Engineer: This site on SsrA-binding protein from Limosilactobacillus fermentum mixes nonpolar strand residues with charged side chains and exposed backbone. How does a minibinder cover the greasy parts while satisfying the polar ones?

The target is: MAKKNHQGLDANLIAQNKKARHDYTVTDTFEAGLVLTGTEIKSVRARRVTLKDGYAQFHNGELWLMNVHIAEFAGGNIFNHDPLRNRKLLLHKKELKKLQGELTAKGVTLVPLKMYLKHGYAKVLLGLAQGKHEYDKRNAIKKREQDRQIDRVMKHY

The starting binder, with two helices, is: DREEILRQRDGYLRQNRAEMREYARRLAAAHAGGQLTAERREQSLRDEEAMEIQILGFFEESLQ

Folding the sequences together gives this model.
């Protein structure tokens, strides 16, 4: 019997990238398909996936998911998968063109935020990400300038 | 743009089918060498059919 928490998105959630949410400001997201081998599909269903150090990168006009670990399937045959093989992402050409343009900007990267099953198919939510420390520096400078103005006003009394 | 979506789909299918042919050859060699039973070989081929279904499903969503 499934609890209510297991029926929605949590029931189909395979992995989350908590490090990415901590380290980056995500400015846009893209849902991509992922073509997995038979042994990879089985390991994904067992939630043996690590997204922590993953990123997506263009190669020859196609987008590839890099550095994502899918553990070998224990019941697999002698042709089990390489846990760290690069995996082609499925996206529409319009989205690929947009991402190709966005990824030319300095300090912008594309990271996997979560992996999940949708109607039985593996999906990865990609985040267009900017380093949080660089973003926080800009906000800290702005706040410091606002605080300096308040101090000036108070000193005139 | 339906034609572009179908062309993109067909490109993924061609690449996946080439990879499947190579995998099938390796399974056949392992079976002939006694490293893999016929039942495991057939199960492995059926399991890998899911890759094509994932490609088809992705592009079916796009075409609706």
């Amino acid at each position: 019997m499934a609890k209510k928490n297991h029926q929605g998105l949590d029931a189909n959630l395979i992995a989350q990238n908590k490090k990415a949410r901590h380290d980056y400001t995500v400015t846009d997201t893209f849902e991509a398909g992922l073509v997995l081998t038979g042994t990879e599909i089985k390991s994904v269903r067992a939630r043996r996936v690590t997204l922590k150090d993953g990123y997506a990168q263009f190669h020859n006009g196609e987008l590839w998911l890099m550095n994502v670990h899918i553990a070998e399937f224990a019941g697999g045959n002698i042709f089990n998968h390489d846990p760290l093989r690069n995996r082609k992402l499925l996206l529409h050409k319009k989205e690929l063109k947009k991402l190709q343009g966005e990824l030319t900007a300095k300090g912008v990267t594309l990271v996997p935020l979560k992996m999940y099953l949708k109607h039985g198919y593996a999906k990865v939510l990609l985040g267009l990400a900017q380093g949080k420390h660089e973003y926080d520096k800009r906000n800290a400078i702005k706040k410091r300038e606002q605080d300096r103005q308040i101090d000036r006003v108070m000193k005139h009394y | 743009d339906r034609e572009e979506i179908l062309r993109q789909r067909d490109g993924y299918l061609r690449q996946n089918r080439a990879e499947m042919r190579e995998y099938a050859r390796r399974l056949a060699a392992a079976h002939a060498g006694g490293q893999l039973t016929a039942e495991r070989r057939e199960q492995s081929l059926r399991d890998e059919e899911a890759m094509e279904i994932q490609i088809l499903g992705f592009f079916e969503e796009s075409l609706q």

Analyst: All the structures and binding effects here are computed, and only experiments could confirm them.

Engineer: Binder E61, in the second helix, forms a salt bridge with target K123. What does E61->A do?

Analyst: Predicted binding is about the same, so the baseline stays. Alanine makes no steady contact, suggesting that the bridge adds little.

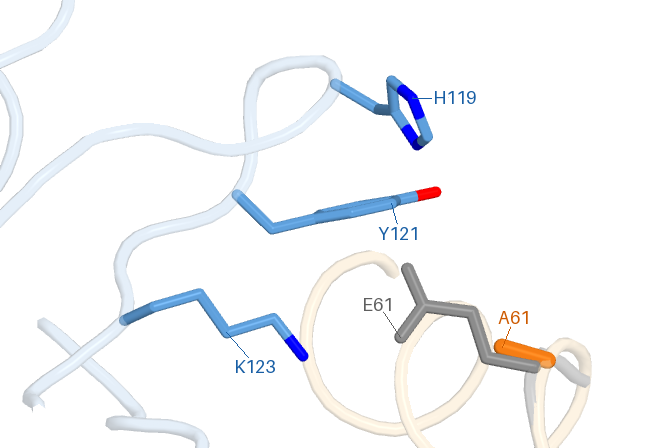
E61->A beside target H119, Y121 and K123, with the old side chain gray, the new one orange and target residues blue. Here and below, any dashes link polar atoms that lie close in one sampled model; the text counts only contacts that most of the models share.

Engineer: In the first helix, Q8 hydrogen-bonds to the backbone of target L91 and K93 and touches H92. What about Q8->M?

Analyst: The variant is level by the score and is not kept. Methionine rests against K93, perhaps trading hydrogen bonds for comparable packing.

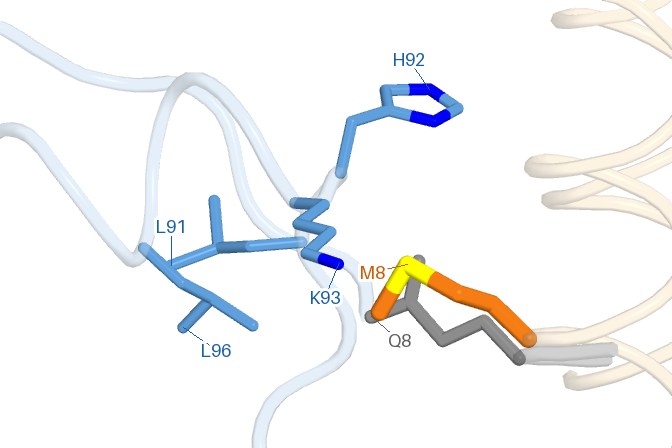
Q8->M near target L91, H92 and K93.

Engineer: Further along, Q15 hydrogen-bonds to target K88. And Q15->R?

Analyst: This is a far better predicted binder and becomes the baseline. Arginine lies against target E62 and forms a salt bridge with it, which probably outweighs having the positive K88 nearby.

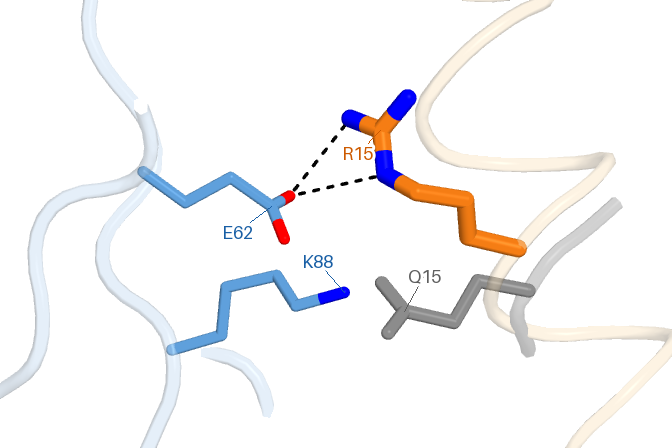
Q15->R with target E62 and K88.

Engineer: R26, also in the first helix, now has no steady target contact. How does R26->T fare?

Analyst: The modelled interaction is essentially unchanged, and arginine stays. Threonine finds no partner either, so the position seems peripheral.

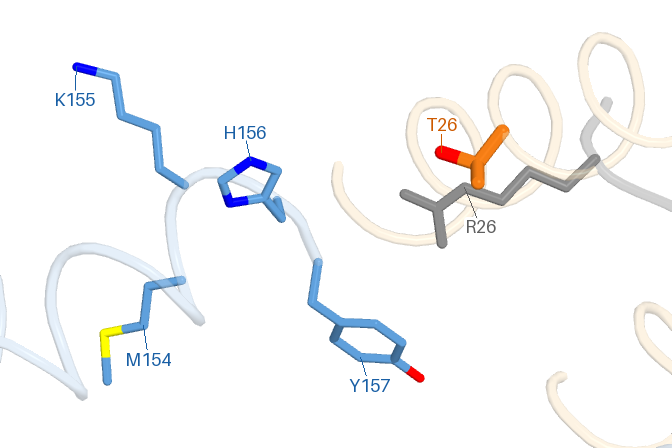
R26->T with target residues M154 through Y157.

Engineer: Nearby E22 also lacks a steady partner. Suppose E22->W comes with R26->Q?

Analyst: Predicted binding holds about steady, and neither is kept. Tryptophan meets target H156 and glutamine grazes F79, apparently to little effect.

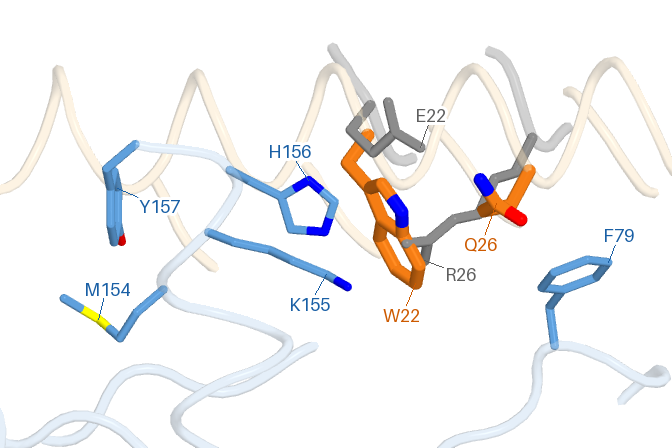
E22->W and R26->Q with target F79 and H156.

Engineer: In the second helix, I55 sits against target L90. What happens with I55->W?

Analyst: It is predicted to impair binding severely. No reliable bound arrangement emerges, possibly because the indole is too bulky to fit against the target strand.

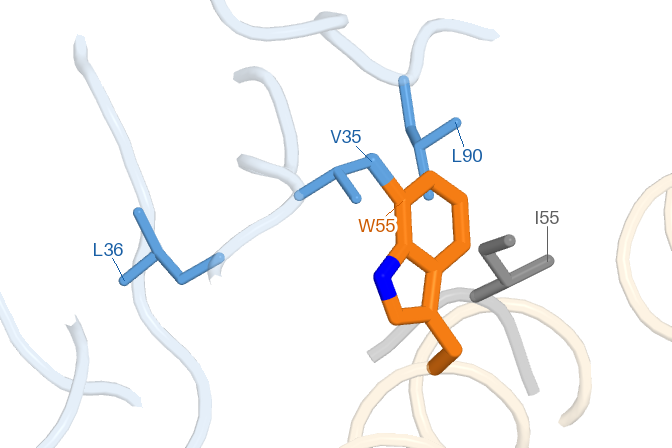
I55->W with target V35, L36 and L90.

Engineer: Binder R15 pairs with target E62, close to K88. What if R15->E reverses the charge?

Analyst: The modelled interaction gets weaker. Glutamate forms a salt bridge with K88 instead, and binder I55 loses its contact with L90. Pairing with E62 appears more useful from this position.

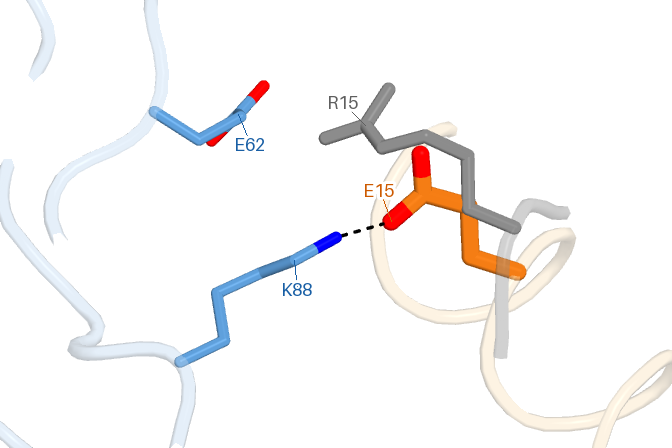
R15->E with target E62 and K88.

Engineer: F58, in the second helix, nestles against target G33, L90, L91 and H92. What about F58->I together with R15->L, which replaces the partner of E62?

Analyst: That variant is far inferior by the score, and its placement is uncertain. Losing the ring, the salt bridge or both could be responsible.

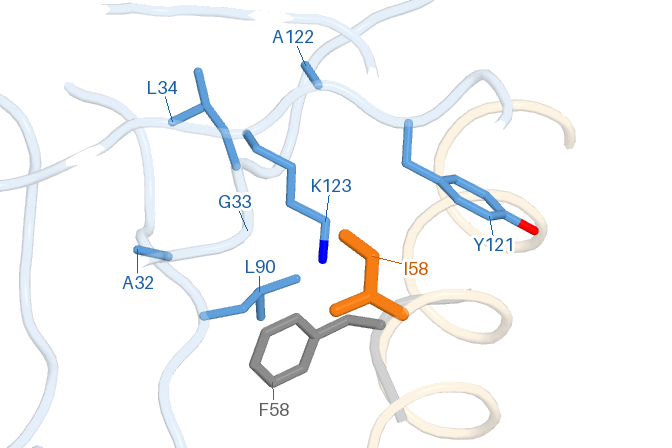
F58->I, overlaid on the earlier design's pose, near target G33, L34 and L90.

Engineer: And F58->N at that same patch, with R26->K at the position lacking a partner?

Analyst: It is a much poorer predicted binder, with no dependable docking. I suspect that small, polar asparagine cannot replace the ring's packing, though the mutations are not separated.

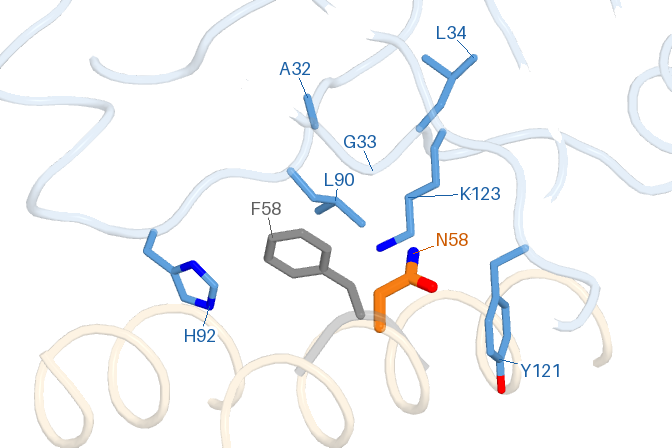
F58->N, overlaid on the earlier design's pose, near target G33, L90 and H92.

Engineer: Earlier in the second helix, S44 hydrogen-bonds to target N77. What does S44->M give?

Analyst: It is predicted to improve binding and joins Q15->R in the baseline. Methionine leans on F79 in a target loop, and a flexible nonpolar chain against that ring plausibly offers more than the hydrogen bond.

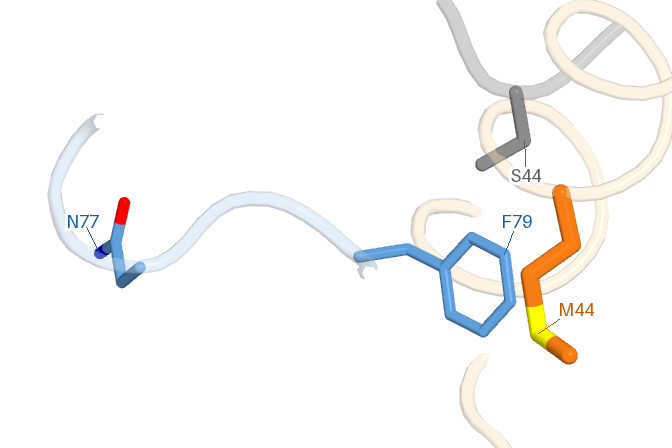
S44->M with target N77 and F79.

Engineer: Binder I55 still touches target L90. How about I55->Y?

Analyst: The modelled interaction gets much weaker, and the binder has no convincing placement. As with tryptophan, an aromatic ring may need more room than is available.

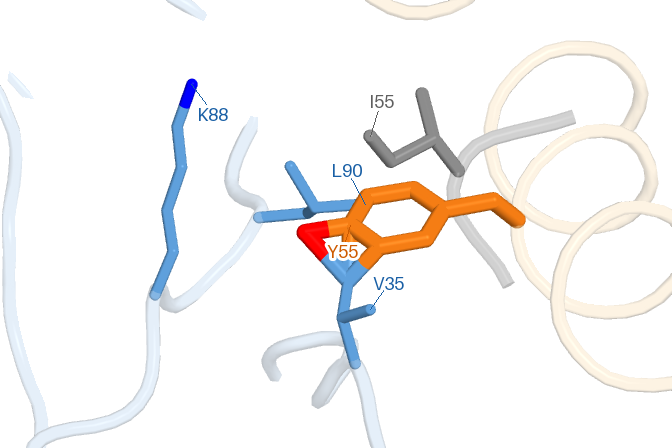
I55->Y with target V35, K88 and L90.

Engineer: M20 in the first helix has no steady contact, and I53 in the second only brushes target Y121. What do M20->R and I53->P do together?

Analyst: The pair is superior by the score, and both enter the baseline. Arginine has no steady partner, and proline still only brushes Y121. Elsewhere, binder Y12 and Q54 gain hydrogen bonds to the backbone of target L91 and L36, respectively. Proline can bend a helix and might adjust the fit, but this variant cannot assign the credit.

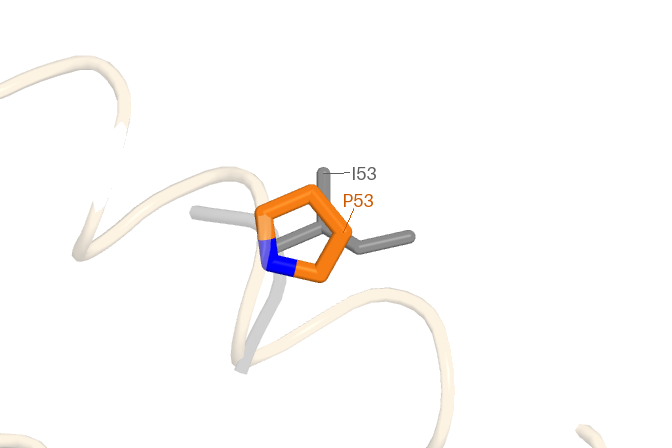
I53->P, with no target residue close enough to draw.

Engineer: Binder F58 still lies against target G33, L90, L91 and H92, while binder E61 hydrogen-bonds to target H119 and forms a salt bridge with K123. What comes of F58->L with E61->K?

Analyst: The modelled interaction gets far weaker, and no trustworthy bound structure emerges. Leucine may cover the patch less well than the flat ring, and lysine could repel K123, but their effects cannot be told apart here.

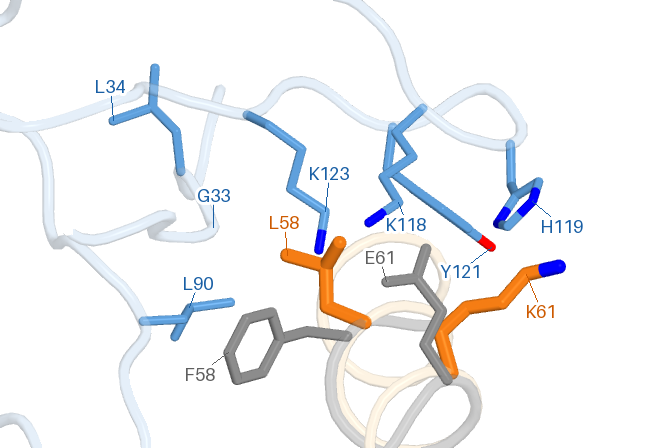
F58->L and E61->K, overlaid on the earlier design's pose, near target G33, L90, H119 and K123.

Engineer: With binder P53 just grazing target Y121, what does P53->V do?

Analyst: It makes a far poorer predicted binder. Valine grazes Y121 too, but binder Y12 loses its bond to L91, and D47 loses its hold on target T37. So proline matters in this baseline, presumably through helix shape, since its own contacts explain little.

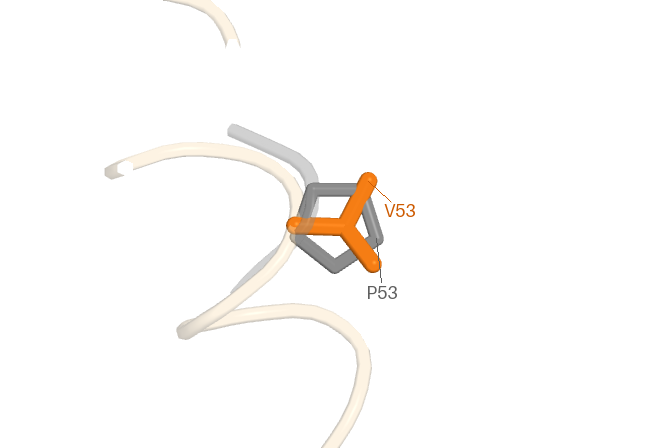
P53->V, with no target residue within drawing range.

Engineer: In the second helix, M51 touches target V35, while F58 covers the patch around G33 and L90. What about M51->Y with F58->Q?

Analyst: Together they are predicted to impair binding greatly. Tyrosine spreads over target V35, L36 and T37 and hydrogen-bonds to R85. Glutamine bonds to K123 and the L34 backbone and touches L90 and Y121. These polar links may not repay the lost phenyl ring, although tyrosine could share the blame.

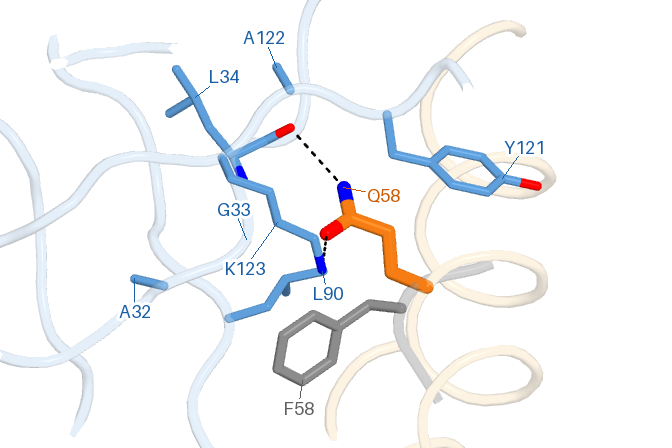
F58->Q near target L34, L90, Y121 and K123.

Engineer: Binder I55 contacts target L90, and binder E61 links to both H119 and K123. What follows from I55->Y with E61->S?

Analyst: The variant is far inferior by the score. Tyrosine reaches target V35, K88 and L90, serine has no steady contact, and binder Y12 loses its bond to L91. The ring may wedge the surfaces apart, which fits the result for I55->Y alone.

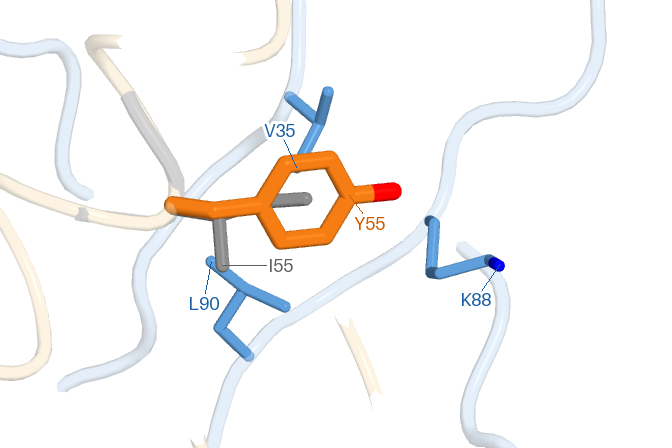
I55->Y beside target V35, K88 and L90.

Engineer: Which design comes out best overall?

Analyst: The one carrying Q15->R, M20->R, S44->M and I53->P. It is a far better predicted binder than the start, with a confidently modelled interface.

Its sequence is: DREEILRQRDGYLRRNRAERREYARRLAAAHAGGQLTAERREQMLRDEEAMEPQILGFFEESLQ

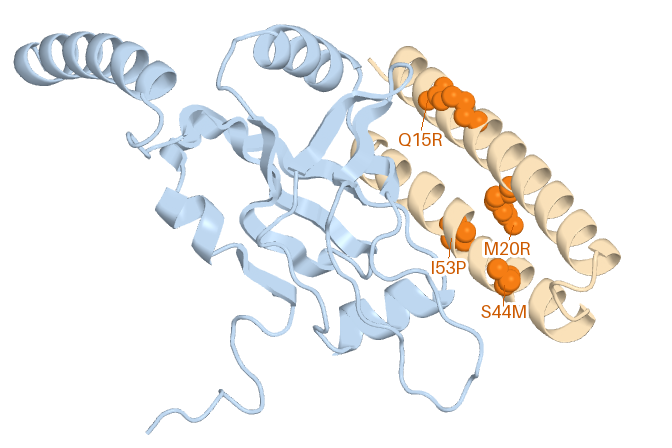
The final complex, with the target pale blue, the binder pale orange and side chains that differ from the start as orange spheres.

Engineer: What does this target want from a binder?

Analyst: The predictions favor arginine at binder position 15 to pair with target E62, methionine at 44 against F79, and compact, nonpolar isoleucine at 55 against L90. They favor proline over valine at 53, in an arrangement where binder Q8, Y12, D47 and Q54 hydrogen-bond to the target backbone. F58 looks worth keeping, since every variant replacing it fares much worse, although each carries a second mutation.

Positions 8, 22, 26 and 61 each tolerate some change. The predictions argue against a negative charge at 15, large rings at 55 and, less certainly, giving up the aromatic side chain at 58.